Student: An arginine on one of the target's strands meets an aspartate of our starting nanobody. The target is a Brassica replication protein A OB domain-containing protein, possibly just one domain of it.

Target: MNITNDTVFADSDLTDDSSFLSLASYNEILDGSVDTKCLIDIIGQAIDIGEVQIIQVHNEDRKRILFRLRDNSGNSLACCLWGRYAEKIEHHREKHVGEDIVCLLRLAKISEFGGEVQITNAFDASLLDLNPTMAEALDFKEKLKNMDLPLAGNEQNDPKKDLLKVADD

Starting nanobody: QVQLVESGGGLVQSGDSLRLSCTASGRAISYYMPGWYRQAPGKRRELVADIMFDGMLAYADSVKGRFTISRDNTKDTVYLQMNSLKPEDTAVYYCNAFDMRTMQHYWGKGTQVTVSS

In silico complex, binder last:
Amino acid sequence: MNITNDTVFADSDLTDDSSFLSLASYNEILDGSVDTKCLIDIIGQAIDIGEVQIIQVHNEDRKRILFRLRDNSGNSLACCLWGRYAEKIEHHREKHVGEDIVCLLRLAKISEFGGEVQITNAFDASLLDLNPTMAEALDFKEKLKNMDLPLAGNEQNDPKKDLLKVADD
Amino acid sequence: QVQLVESGGGLVQSGDSLRLSCTASGRAISYYMPGWYRQAPGKRRELVADIMFDGMLAYADSVKGRFTISRDNTKDTVYLQMNSLKPEDTAVYYCNAFDMRTMQHYWGKGTQVTVSS
């Protein structure tokens, strides 16, 4: 049972978002059980975080960051964040070097293409919270701490260093 | 495990066009986000263009309107059409295949493009 009661009697004045948080299952996303036309709330550890890239898409400048979100069972999903969301990840990583990053992304979009899925922000509607402190996030962090998962790879990702290492033919 | 082989580089004059090709083997190019990077002497390797997960095309600001990336998955080939070339486009051009599953980049050996004024 989440912090909220699923049978909460609907009243449009109930606005406590943490009371209505319903986190999507990575397994259900990966096996196609989730309706991709619906926005979702998702929590995960951000791993393998790339550099922010400034690119032209449809003749508009946009910032892009690519990474993976990983659940407590070792499942992961590709994630692409744009604009101010990409900036938030970059800023947090620069300020908190080497720290694990737990992402809560609310109102996220699932894109499916060629049998693969990717998580993105839904334009400017999504809410991104890094290392949040509500009960659901603390529970996630506790479960993550008690798991034997592979190293996250979030330590000191220097964009210059990454480019040099990848470019080393 | 993918292997990438670039071709189509050469010496051209300012204003000319070139078309680069990159053929993938070992694994189908459709498994990756394909792209083109370039590195001029004394500079960092920089993104020129790539094809995103959903087919969206992304370009560096310096090449917008002049370069076009495309692919033909039936031939496991990625192209870079380079029009209105400038001396500042002189660089080694590298084909890249990016694996979103592992966040690994795979590189070709590069092809030289030299644009004389």

Where does that pair sit?

Tutor: Numbering sequentially along each chain, rather than by an antibody scheme, it is target Arg64 and nanobody Asp50, in CDR2. All structures and binding effects here are computed, not measured, and reflect a model's judgment of the interface. Each trial alters the best nanobody so far, called the template.

Student: The first trial is Leu57→Glu + Met103→Trp. Leu57 in CDR2 grazes target Gln56 and Val57; Met103 in CDR3 lies against target Asp48, Leu66, Phe67 and Arg68. Will binding be worse?

Tutor: No, it is predicted to be better, and this becomes the template. Glu57 remains marginal. Trp103 keeps the methionine's partners, adds target Ala78 and hydrogen-bonds to the Asp48 backbone. Nearby, nanobody Phe98 loses its contact, and Met100 trades a hydrogen bond for packing. The broad indole plausibly covers this patch better, though both replacements arrive together.

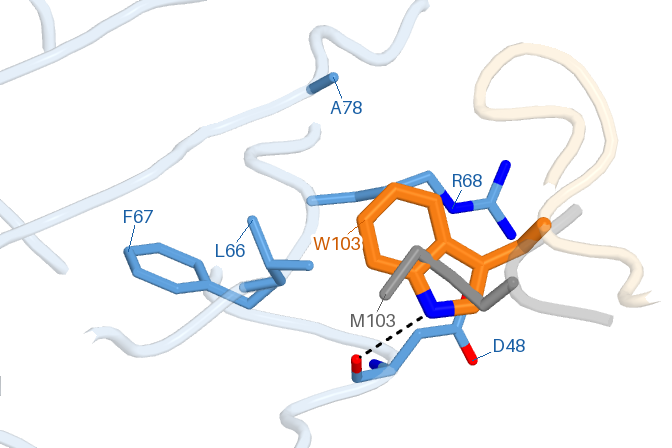
Met103→Trp, old side chain gray and new orange, with target Asp48, Leu66, Phe67, Arg68 and Ala78 in blue. Each close-up shows one of several predicted models, with close polar atoms joined by dashes; the description keeps to bonds found in a majority of the models.

Student: Asp50 forms a salt bridge with target Arg64, and Phe53, also in CDR2, rests on target Phe113, Glu116 and Gln118. Is Asp50→Ser + Phe53→Ser positive, negative or null for affinity?

Tutor: Strongly negative, by prediction, with no reliable pose. Serines supply neither charge nor aromatic surface, and either loss could matter.

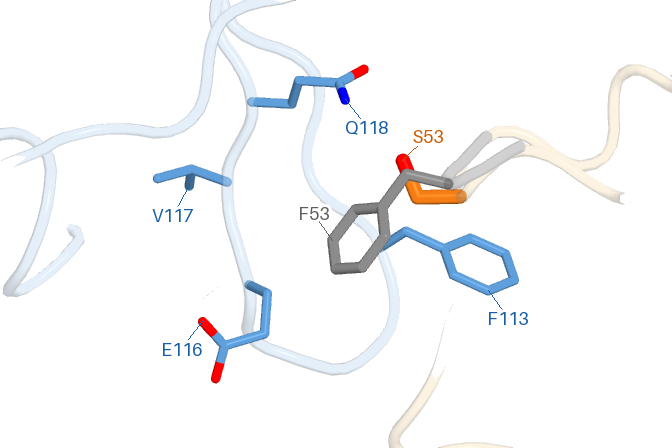
Phe53→Ser overlaid on the template's pose, near target Phe113, Glu116 and Gln118.

Student: Asp50→Trp + Phe98→Arg changes the bridging aspartate and a CDR3 residue now without steady contact. Is binding diminished?

Tutor: Yes, predicted binding is greatly diminished, and the placement is uncertain. Tryptophan probably crowds target Arg64 without balancing its charge.

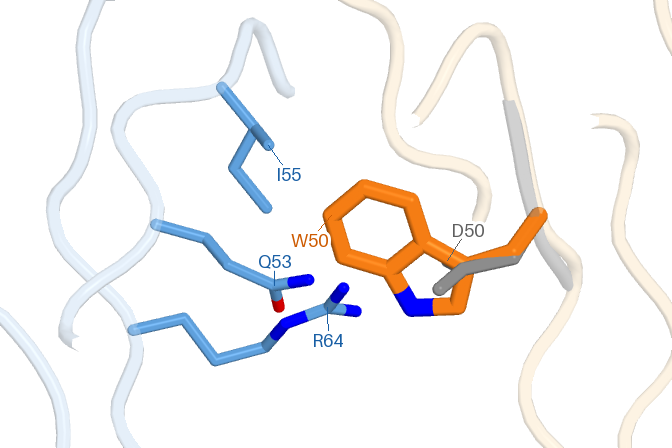
Asp50→Trp overlaid on the template's pose, near target Gln53, Ile55 and Arg64.

Student: Will Asp50→Tyr + Gln104→His bind worse? Gln104 in CDR3 has no steady partner either.

Tutor: Yes, far worse in the model, which finds no convincing pose. The missing salt bridge is the likeliest common cause.

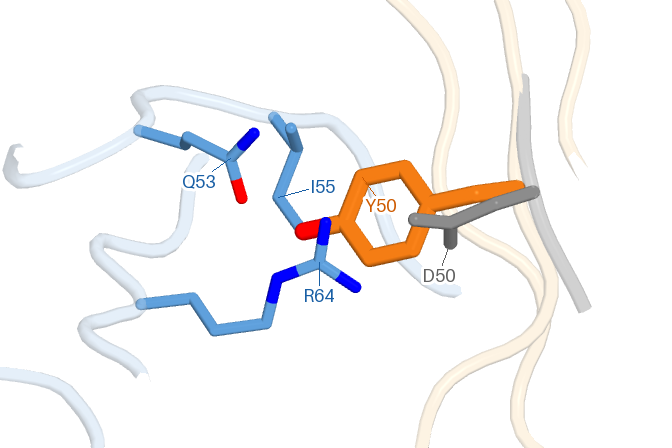
Asp50→Tyr overlaid on the template's pose, near target Gln53, Ile55 and Arg64.

Student: Tyr59 in CDR2 shares a backbone hydrogen bond with target Gln56. How does Tyr59→Val rate?

Tutor: Positive for predicted affinity, so Val59 joins the template. The backbone bond survives and the pose shifts: framework Leu47 and Asp61 reach target Gln53 and Ile54, while framework Lys64 forms a salt bridge with the target's own Asp61. Valine's preference for strand geometry may suit this backbone pairing.

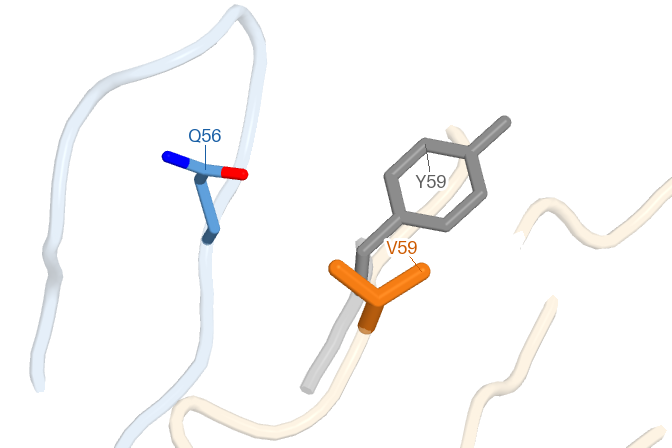
Tyr59→Val beside target Gln56.

Student: Nanobody Phe53 now touches target Ser111 through Phe113 and Glu116 through Gln118, and Asp50 keeps its bridge. Does Asp50→Asn + Phe53→Tyr diminish binding?

Tutor: Yes, sharply, the prediction says, and no pose is trustworthy. Both shapes are nearly preserved, which suggests the lost charge or added hydroxyl is poorly tolerated.

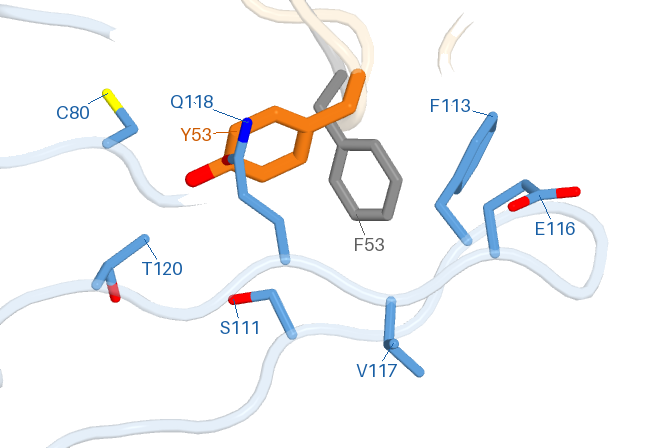
Phe53→Tyr overlaid on the template's pose, near target Ser111, Phe113 and Gln118.

Student: At those same positions, will Asp50→Phe + Phe53→Arg bind worse?

Tutor: Yes, it is expected to bind much worse, with its placement unresolved. Removing an acid and adding a base may be unfavorable near target Arg64.

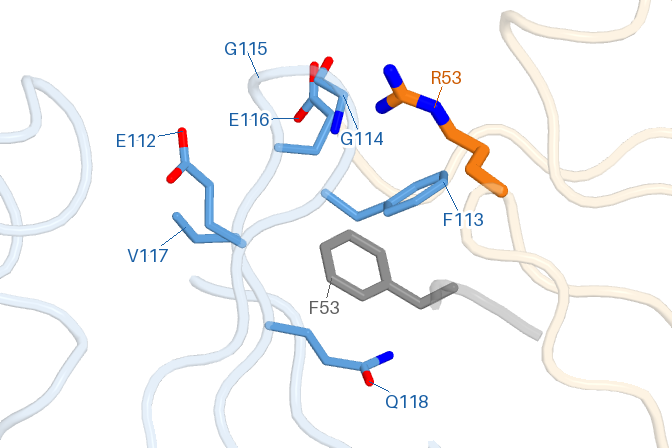
Phe53→Arg overlaid on the template's pose, near target Glu112, Phe113 and Glu116.

Student: And how would you rate Asp50→Trp + Phe53→Arg?

Tutor: Very negative in the model, again without a dependable pose. Nearby target glutamates apparently cannot make arginine compensate for losing both bridge and phenyl ring.

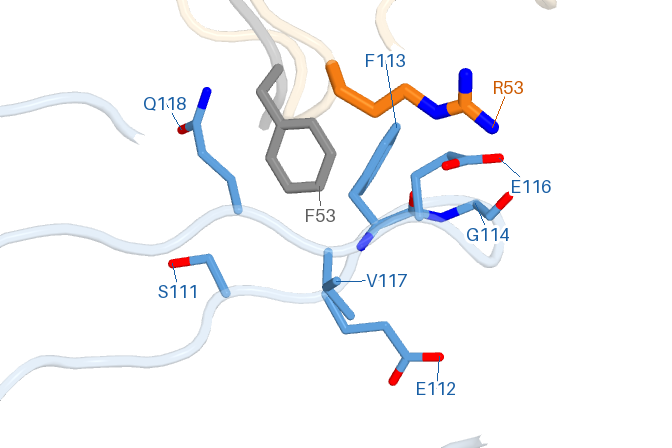
Phe53→Arg overlaid on the template's pose, near target Ser111, Glu112, Phe113 and Glu116.

Student: Nanobody Glu57 only brushes the target, while Trp103 covers the patch around target Leu66. Is binding diminished by Glu57→Thr + Trp103→Met?

Tutor: Yes, computed binding falls steeply, leaving the new contacts uncertain. The indole has more contact to lose, making it the main suspect.

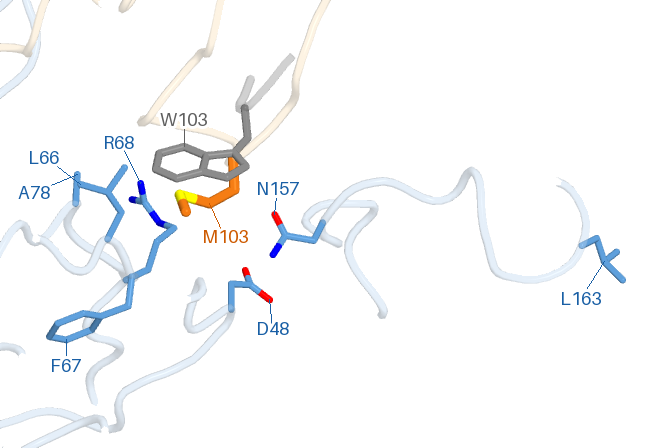
Trp103→Met with target Asp48, Leu66, Phe67, Arg68 and Ala78.

Student: In CDR2, Met56 touches target Val57, and Ala58 touches target Ile55. Will Met56→Leu + Ala58→Trp bind worse?

Tutor: Yes, far worse by prediction, with no settled pose. Tryptophan may not fit where alanine sits against the strand, although leucine could contribute.

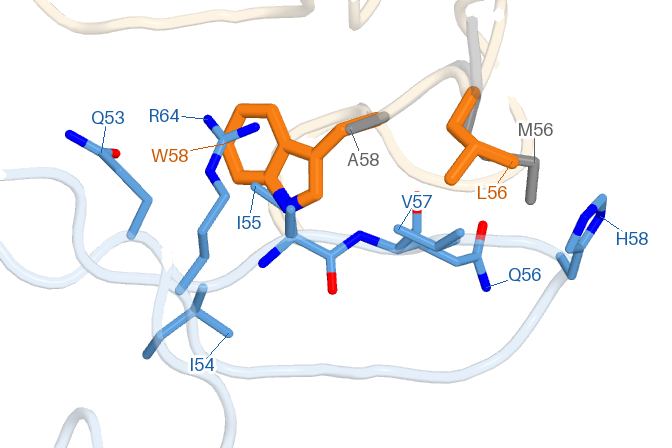
Met56→Leu + Ala58→Trp overlaid on the template's pose, near target Ile55 and Val57.

Student: Rate Trp103→Met alone, on the patch around target Leu66.

Tutor: Heavily negative for predicted affinity, and no reliable pose remains. This isolates the tryptophan: although the starting design has methionine here, the current template seems to need the larger, rigid ring.

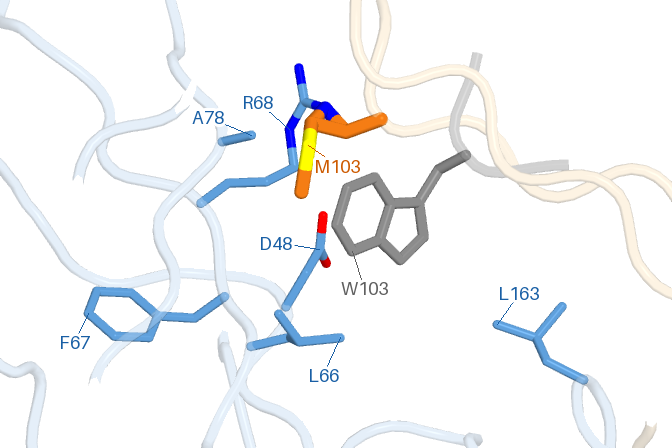
Trp103→Met with target Asp48, Leu66, Arg68 and Leu163.

Student: Val59 pairs with the backbone of target Gln56, and Arg101 in CDR3 forms a salt bridge with target Glu116. Does Val59→Thr + Arg101→Glu diminish binding?

Tutor: Yes, severely in the model, which cannot place it confidently. Threonine resembles valine in shape, so repulsion between the glutamates is the simpler explanation, though unproven.

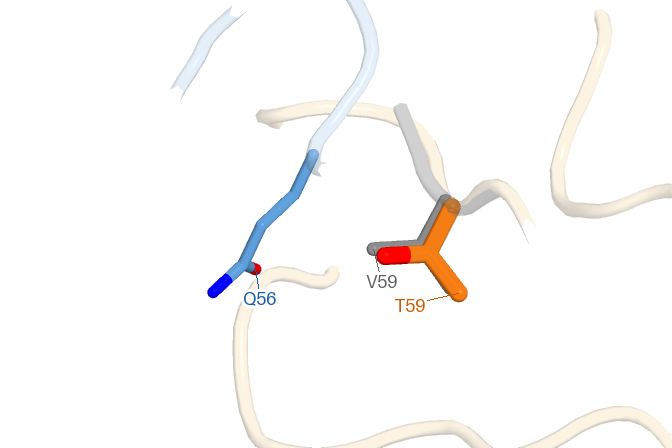
Val59→Thr beside target Gln56.

Student: Ala58→His + Val59→Thr changes the residues facing target Ile55 and Gln56. Will it bind worse?

Tutor: Yes, much worse is the prediction, with no clear pose. Bulk at position 58 may again obstruct the strand, but Thr59 is also shared with the previous setback.

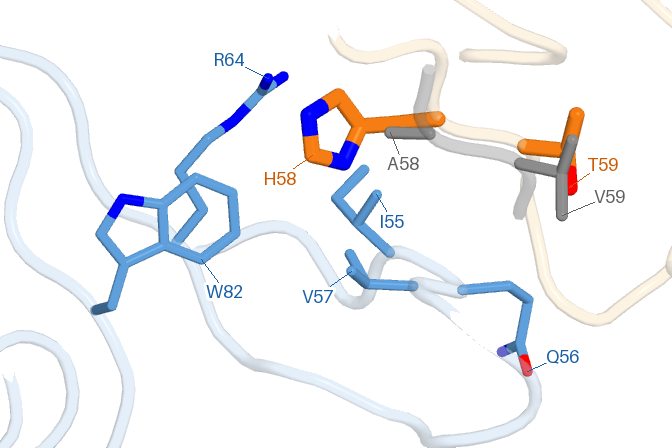
Ala58→His + Val59→Thr with target Ile55, Gln56, Val57 and Arg64.

Student: Asp54 in CDR2 skims target Phe113, while Met56 leans on target Val57. Is Asp54→Asn + Met56→Asp positive, negative or null?

Tutor: Positive, according to the prediction, and both enter the template. Asn54 has no steady contact; Asp56 keeps target Val57 and adds packing and a hydrogen bond with His58. Elsewhere, nanobody Arg45 forms a salt bridge with target Asp158, which nanobody Trp107 also touches, and nanobody Gln104 meets target Asn154. A short hydrogen-bond acceptor plausibly suits the histidine, but neither replacement is tested alone.

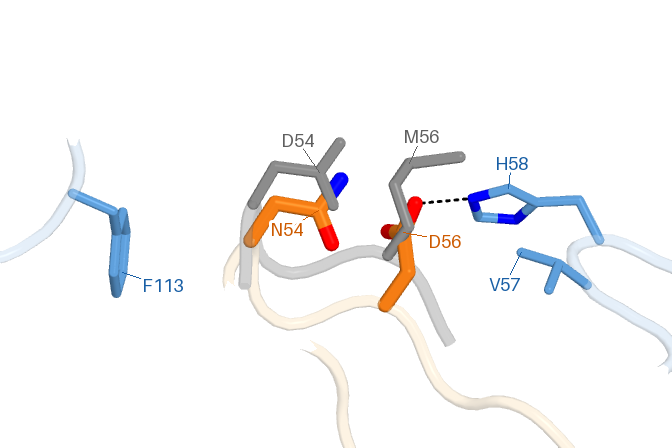
Asp54→Asn + Met56→Asp with target Val57, His58 and Phe113.

Student: Met52 in CDR2 nestles against target Val57, Arg64 and Trp82. Is binding diminished by Met52→Ser?

Tutor: Yes, a large loss is predicted, with no credible pose. Serine is probably too short and polar to fill that largely hydrophobic space.

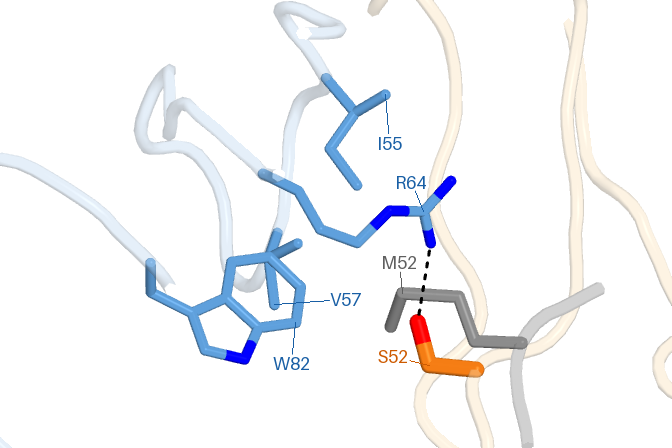
Met52→Ser with target Ile55, Val57, Arg64 and Trp82.

Student: Tyr106 in CDR3 contacts target Gln156, and Asp50 still pairs with target Arg64. Will Asp50→Ser + Tyr106→Ser bind worse?

Tutor: Yes, far worse as modelled, with an uncertain placement. That fits a need for the acid, though lost tyrosine packing may add to it.

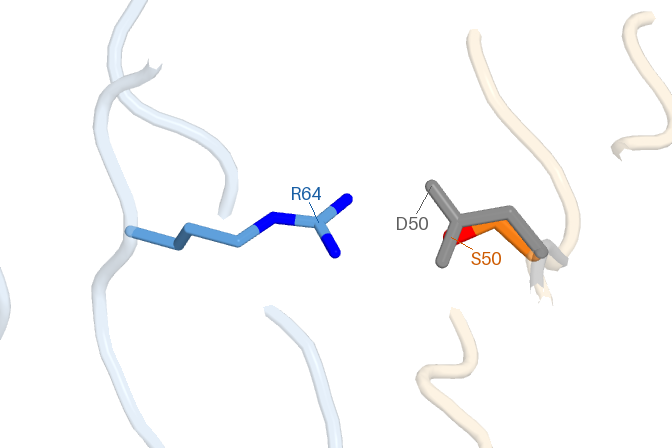
Asp50→Ser overlaid on the template's pose, beside target Arg64.

Student: Thr102 in CDR3 just reaches target Arg68, next to the patch under nanobody Trp103. Rate Thr102→Tyr + Trp103→Ile.

Tutor: Strongly negative for computed affinity, with no firm pose. Isoleucine, like methionine, is hydrophobic but lacks the broad ring, so hydrophobicity alone may not suffice. The tyrosine could also interfere.

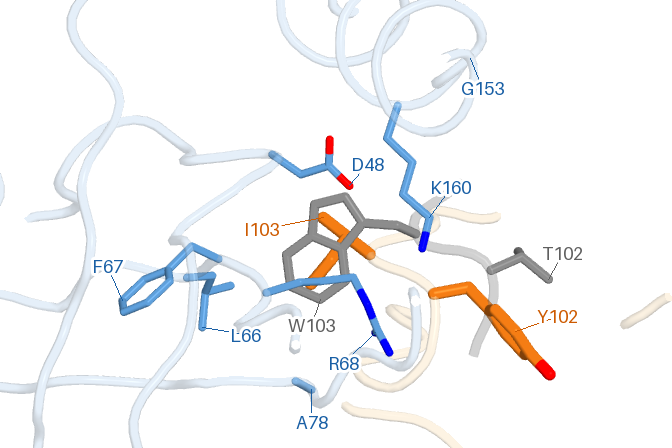
Thr102→Tyr + Trp103→Ile with target Asp48, Leu66, Phe67 and Arg68.

Student: Which design is best overall?

Tutor: The one carrying Leu57→Glu + Met103→Trp + Tyr59→Val + Asp54→Asn + Met56→Asp, which is predicted to bind far better than the start, with a confidently modelled interface.

Final nanobody: QVQLVESGGGLVQSGDSLRLSCTASGRAISYYMPGWYRQAPGKRRELVADIMFNGDEAVADSVKGRFTISRDNTKDTVYLQMNSLKPEDTAVYYCNAFDMRTWQHYWGKGTQVTVSS

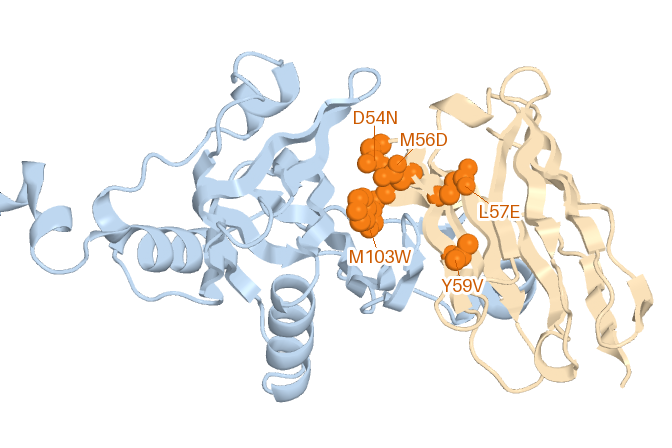
The final complex, target pale blue and nanobody pale orange, with side chains that differ from the start as orange spheres.

Student: So what does this target want from a binder?

Tutor: The predictions most directly favor tryptophan at 103 over the target's Leu66 patch, a long hydrophobic side chain at 52 against target Trp82, and valine over tyrosine at 59, where the backbones pair.

From combined replacements, and so less certainly, they favor aspartate at 50 facing target Arg64, phenylalanine at 53 against target Phe113, arginine at 101 facing target Glu116, a small residue at 58 and aspartate at 56 beside target His58. In the final model, nanobody His105 and Trp107 also pair with the target's backbone around Gln156.

They argue against removing the charge at 50, reversing it at 101, adding bulk at 58, or shrinking the side chains at 52 and 103.